# Side-chain changes in a minibinder against the acetyltransferase BA2847

The target was BA2847, a GNAT family acetyltransferase from Bacillaceae: MRKEELSKKAYEGAIETERLILRELSTSDIQNVYEIVRQDLVGLGLRAGKGMSLKETAKYVNKFLEHWDRFGFGVFGLLDKTTGTFVGHCGLRYIEGTNDVEILYALESNQWGKGYATEASKASIRYAFEILKVSKLTARVKLANYRSKKVIERMGFEYLYDKNNNGIELSYYELFNK

The starting design was a 70-residue minibinder: MKERFLKLALKLIKNLKEVGVAFKDDEDRRAFRRFFFAYVFKNLPEEERGRFRFDVKKEGDLWVVKAVKE

Modelled complex:
Amino acid sequence: MRKEELSKKAYEGAIETERLILRELSTSDIQNVYEIVRQDLVGLGLRAGKGMSLKETAKYVNKFLEHWDRFGFGVFGLLDKTTGTFVGHCGLRYIEGTNDVEILYALESNQWGKGYATEASKASIRYAFEILKVSKLTARVKLANYRSKKVIERMGFEYLYDKNNNGIELSYYELFNK
Amino acid sequence: MKERFLKLALKLIKNLKEVGVAFKDDEDRRAFRRFFFAYVFKNLPEEERGRFRFDVKKEGDLWVVKAVKE
């Protein structure tokens, strides 16, 4: 997709991939996100370490919405192009207290192993580098989350170090804009 | 619409924190936000670019947006 076409679609609030539509999250997505992040398998890969309650999910999503409103970019909801089914979220945010932009995602557990995380992440990376013009992206992955480490490494992120972040051990990765 | 949004965006950039632009409709405000970050911000000269954010407040029936450069 040419840079001009990506810029136009970002202005209209959506990015298309082969199988997905990435579009800005809204409050109407809280229930859809909840159905995914309430699952312990999904929550194990997230900061909470377990399934989230609906109240926790609302706070989680509202932080993404606030990021969109403040900075004009953020985390997308992911829709299957064919069915319209909400399959997860993926996108970008500032790491609090820094100017670093991180990529993050979570998918419905029955969608794992189909390349959707890679597909959504590649679109988010192109958006970050070509539209937002960030110089670098960070990825933070829990030490034991080997599935996500493979996704991140496949996209060209390079391992930096492990760091304890408020009691959670994370592997830090980076990818530079070329 | 794009011409209107451009004029509003330039006003915000020129008058950081001091001047807000107001919208009756939140969807219009969101469209303006998307326009600002997708077209105006990315086309600023590098020496004038910085980390912009919007401070958004509802004042009565209006959504008021101010630009802050961090």

The site included a target helix bearing Trp68, Asp69, Arg70 and Phe71, followed by a loop with Gly72 and Phe73. Around these lay Tyr11, Glu24 and Tyr94, as well as helical Tyr127, Ile131 and Leu132, which led into a loop at Lys133 and Val134.

All structures and shifts in binding described here were predicted by computation, not observed in experiments. Each round altered the template, meaning the best design up to that point.

## Round 1: F5M

Phe5, in the binder's first helix, had no assignable partners because the starting design could not be placed reliably on the target. With methionine there, predicted binding was reduced. The placement remained uncertain, so contacts could not explain the loss.

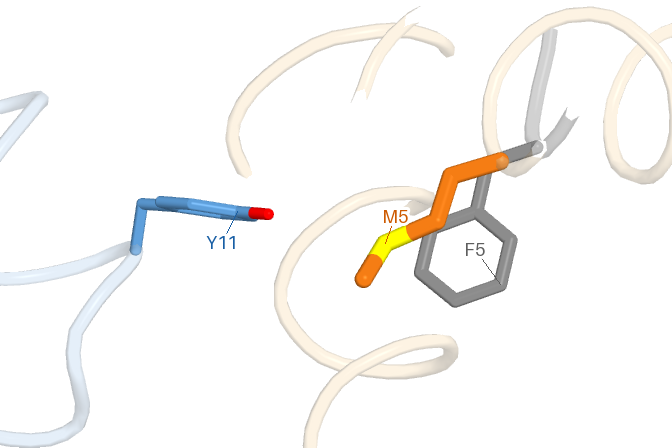
F5M near target Tyr11, with the old side chain in gray, the new one in orange and target residues in blue. Throughout, dashed lines are the polar contacts of just the one model drawn; the description keeps to bonds found in a majority of the models.

## Round 2: R49F

Arg49, in the binder's third helix, likewise had no defined contacts. Phenylalanine improved predicted binding, and this variant became the template. The binder now took up a definite position, with Phe49 grazing target Leu132. A nonpolar ring may have suited that leucine better than a positive charge, especially beside target Lys133.

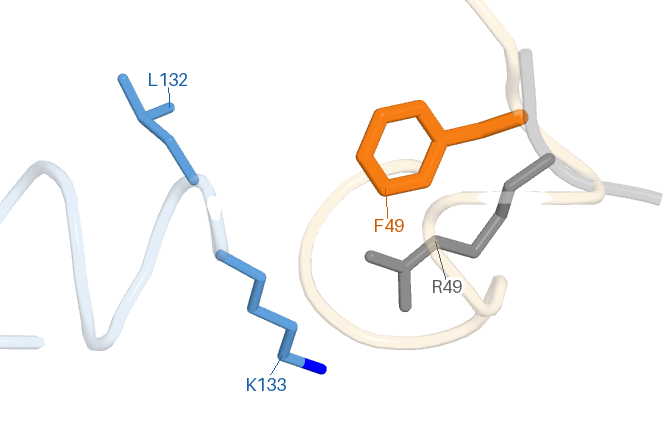
R49F with target Leu132 and Lys133.

## Round 3: E46D

Binder Glu46, also in the third helix, rested against target Lys133. Shortening it to aspartate left predicted binding about the same, and the template stayed. Asp46 had no lasting partner, and binder Phe41 lost its contact with target Gly72. The glutamate's packing apparently contributed little.

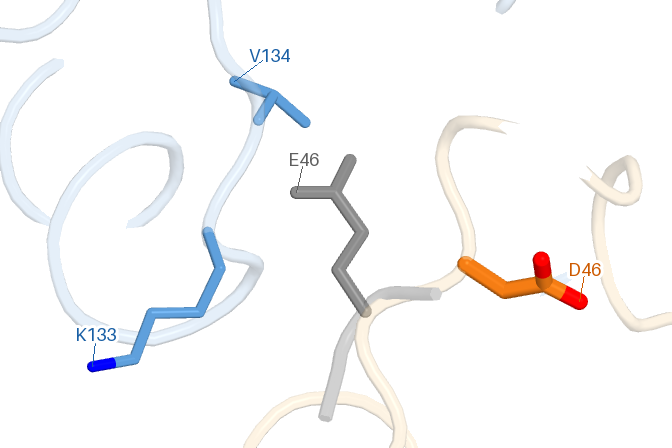
E46D with target Lys133 and Val134.

## Round 4: F54Q

Phe54, in the binder's second strand, lay against target Arg70, and their backbones shared a hydrogen bond. Predicted binding was essentially unchanged with glutamine, which was not adopted. The packing disappeared but the hydrogen bond survived, suggesting that the main chain mattered more here than the ring.

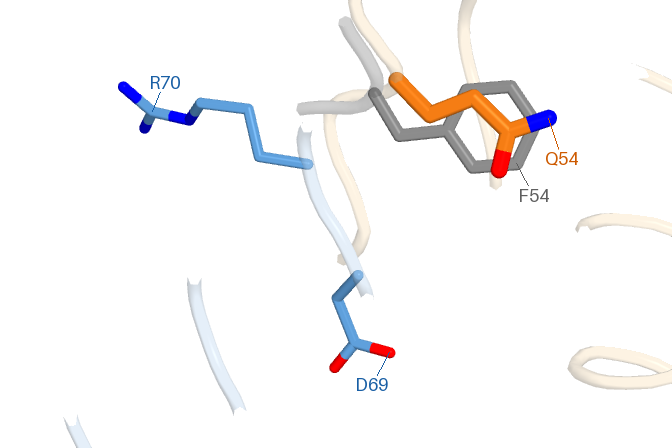
F54Q with target Asp69 and Arg70.

## Round 5: R51W and F54Q

The same change at Phe54, next to target Arg70, was paired with tryptophan at third-helix Arg51, which had brushed target Tyr94. The pair was expected neither to help nor to hurt and was set aside. Trp51 found no stable contact, Gln54 kept the backbone bond, and binder Asp55 gained a salt bridge to target Arg70. An extra salt bridge thus did not guarantee a net gain.

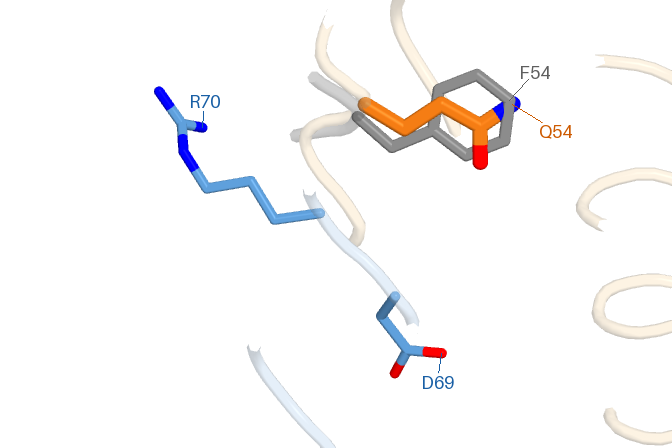
F54Q, one of the paired changes, with target Asp69 and Arg70.

## Round 6: R34P

Arg34, in the binder's second helix, made light contact with target Tyr11 and Glu24. Proline was expected to hurt badly and was rejected. The binder no longer had a reliable position. Proline lacks the amide hydrogen needed within a helix, so a distorted backbone was a likelier cause than the loss of those slight contacts.

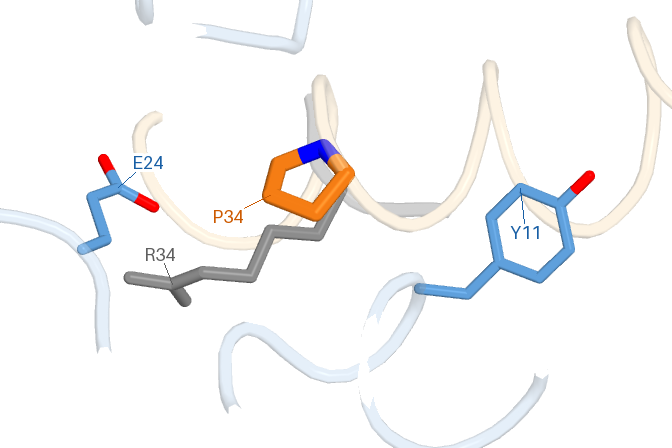
R34P laid onto the earlier design's pose, with target Tyr11 and Glu24.

## Round 7: R33A and F52L

Binder Arg33, in the second helix, formed salt bridges with target Glu24 and Asp69, and it both leaned on target Trp68 and hydrogen-bonded to its backbone. Binder Phe52, in the second strand, skimmed target Arg70 and Phe71. Replacing both sharply reduced predicted binding, so the template stood. No dependable complex emerged. Losing the well-connected arginine seemed the larger problem, although neither change was tested alone.

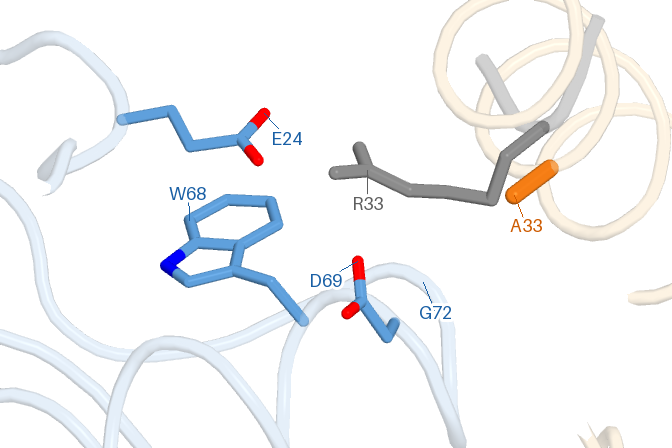
R33A with target Glu24, Trp68, Asp69 and Gly72.

## Round 8: F37L and E46D

Phe37, in the binder's second helix, covered target Arg70, Phe71 and Gly72, while binder Glu46 met target Lys133. Predicted binding was greatly reduced, and the pair was dropped. The binder's placement became unclear. Because E46D alone had been neutral, F37L was the probable cause, perhaps because leucine could not match a flat ring's coverage of this turn.

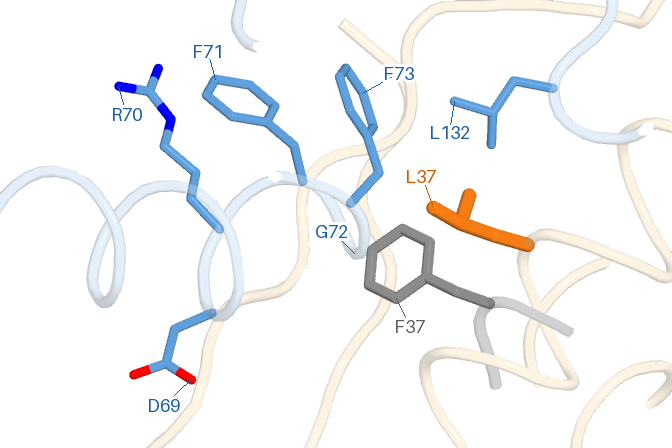
F37L with target Asp69 through Phe73 and Leu132.

## Round 9: F41L and F52L

Binder Phe41, in the second helix, nestled against target Gly72, Ile131 and Leu132, while Phe52 only just reached target Arg70 and Phe71. Leucines at both positions were expected to hurt and were not kept. The variant could not be positioned with confidence. Smaller side chains may have left gaps, but their separate effects were unresolved.

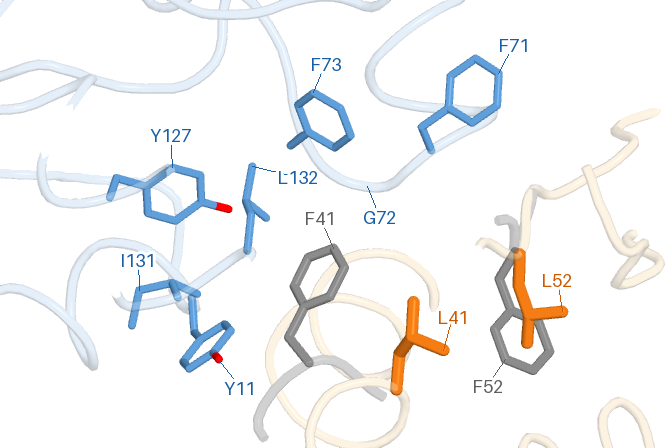
F41L and F52L laid onto the earlier design's pose, with target residues including Phe71, Gly72, Ile131 and Leu132.

## Round 10: F41Y

This change added a hydroxyl to the binder ring facing target Gly72, Ile131 and Leu132. Predicted binding was reduced, and phenylalanine stayed. No trustworthy placement remained. Possibly the rigid ring held its hydroxyl where no hydrogen-bond partner was within reach.

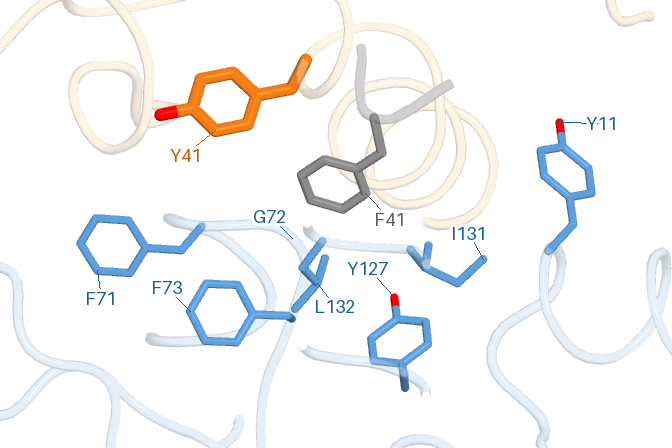
F41Y with target residues including Gly72, Tyr127, Ile131 and Leu132.

## Round 11: F41W

Tryptophan next replaced Phe41 against the same three target residues. It was expected to hurt severely and was discarded. The binding position was again undefined, plausibly because the bulky double ring did not fit between the target's loop and helix.

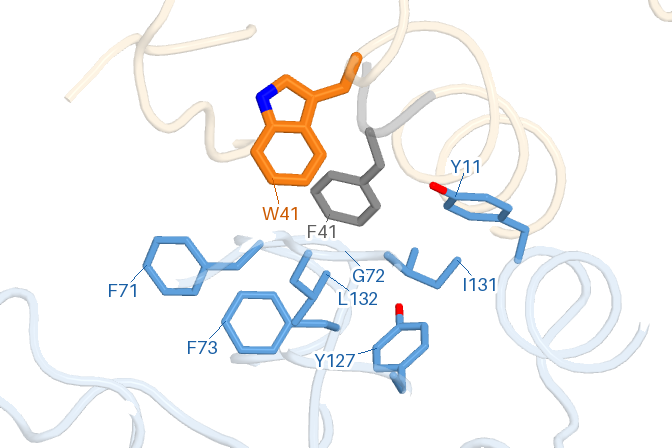
F41W laid onto the earlier design's pose, with target residues including Gly72, Ile131 and Leu132.

## Round 12: R29M

Arg29, in the binder's second helix, made a salt bridge with target Asp69. Methionine brought a large reduction in predicted binding, so arginine was retained. The variant had no settled position. Methionine is long but uncharged, which pointed to the charge pairing as the important feature.

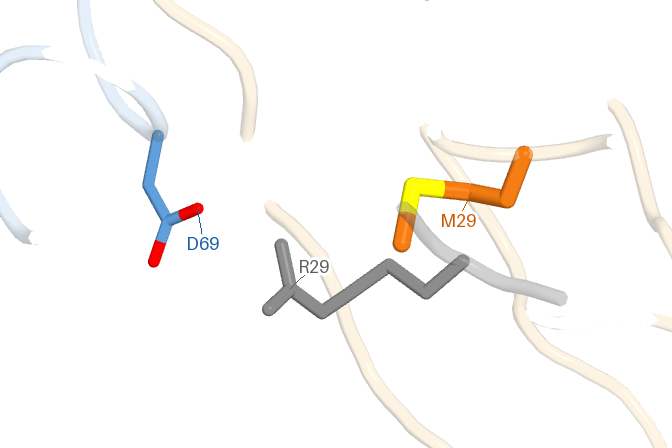
R29M with target Asp69.

## Round 13: G50Q and F54L

Gly50, in the binder's third helix, had no consistent target partner, while Phe54 had its packing and backbone bond with target Arg70. Together the changes improved predicted binding, and both joined R49F in the template.

Gln50 lay against target Tyr94 and Asn99 and hydrogen-bonded to the latter's backbone. Leu54 kept only the backbone bond, and binder Glu46 gained a hydrogen bond to target Ser135. Glutamine offers more reach and favors a helix more than glycine does, which may have helped, but the gain could be credited only to the pair.

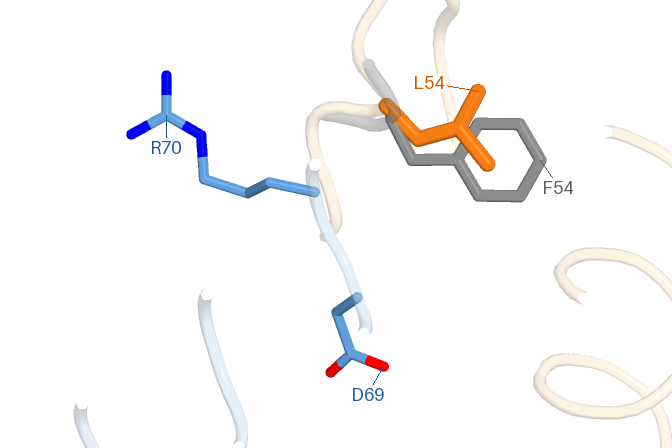
F54L with target Asp69 and Arg70.

## Round 14: F41L

In the new template, binder Phe41 sat against target Gly72 and Leu132. Leucine, now tried alone, reduced predicted binding and was not carried forward. Leu41 touched target Ile131 instead. Binder Phe37 lost its packing against target Arg70, as did Glu46 against target Val134. This looser fit apparently outweighed a new salt bridge from binder Glu70 to target Arg70.

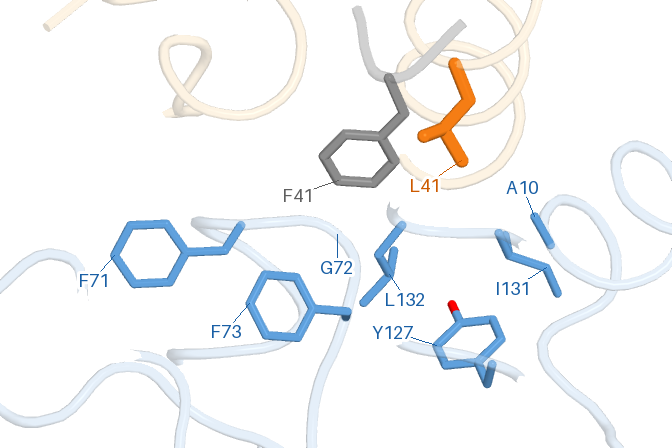
F41L with target residues including Gly72, Ile131 and Leu132.

## Round 15: F41R

Arginine then replaced the same ring beside target Gly72 and Leu132. Predicted binding was greatly improved, and the change entered the template.

Arg41 still packed against target Leu132 and also hydrogen-bonded to the backbone of target Phe71 and Gly72. Binder Arg33 regained its bond to the backbone of target Trp68. Binder Glu46 and Phe49 settled against target Lys133, although Glu46 let go of target Val134 and Ser135.

Arginine's flexible hydrocarbon stem probably preserved the nonpolar contact while its tip donated hydrogen bonds to backbone carbonyls. Phenylalanine and leucine have no side-chain donors, and tyrosine and tryptophan carry theirs on rigid rings.

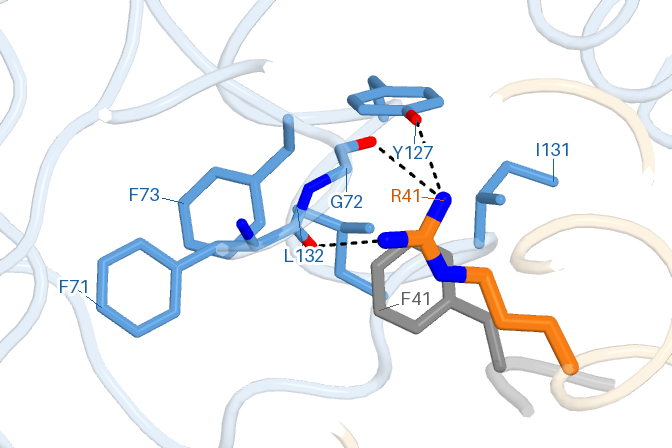
F41R with target residues including Phe71, Gly72 and Leu132.

## Round 16: E46P

Binder Glu46, in the third helix, was once more resting on target Lys133. Proline was expected to help and was kept. Pro46 touched the same lysine, so contacts alone did not explain the gain. Near the start of a helix, proline can steady the backbone in a way that aspartate would not, and it may have done so here.

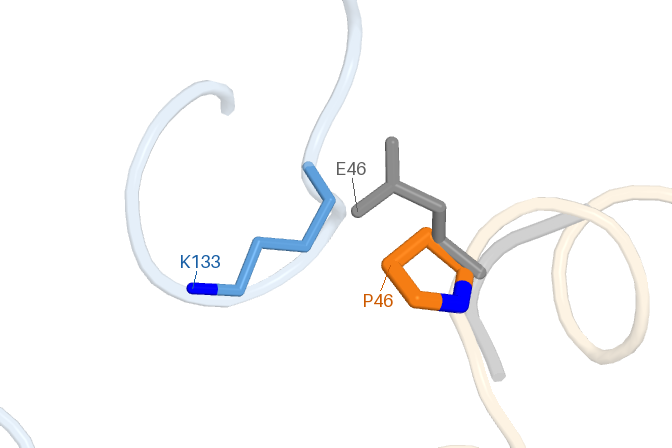
E46P with target Lys133.

## The design with F41R, E46P, R49F, G50Q and F54L

The best design overall, with predicted binding far improved over the start, was: MKERFLKLALKLIKNLKEVGVAFKDDEDRRAFRRFFFAYVRKNLPPEEFQRFRLDVKKEGDLWVVKAVKE

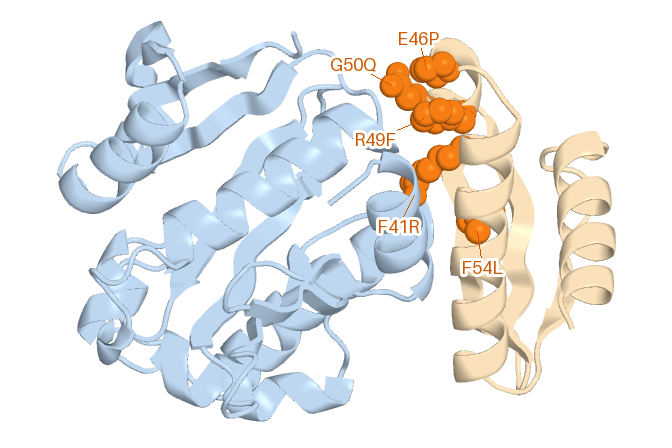
The whole final complex, with the target in pale blue, the binder in pale orange and side chains that differ from the start as orange spheres.

## What this target wanted from a binder

The predictions favored an arginine-rich second helix. Binder Arg29, Arg33 and Arg34 paired with the acidic patch of target Glu24 and Asp69. Position 37 appeared to need an aromatic ring over target Arg70 to Gly72, while position 41 did best with a long, flexible donor reaching the backbone of target Phe71 and Gly72. Binder Phe35 and Ala38 added nonpolar contact with target Tyr11.

In the third helix, the predictions favored Pro46 and Phe49 against the target's Leu132–Lys133 segment, whose backbone Gln50 hydrogen-bonded in the final model. Binder position 54 tolerated different side chains while keeping its backbone bond to target Arg70. That arginine also paired with binder Asp55 and Glu70, and binder Arg53 packed against it despite their like charges.

The changes to avoid, by the same predictions, were removing the arginines that faced the acidic patch, putting proline inside the second helix, placing leucine, tyrosine or tryptophan at position 41, and probably shrinking Phe37.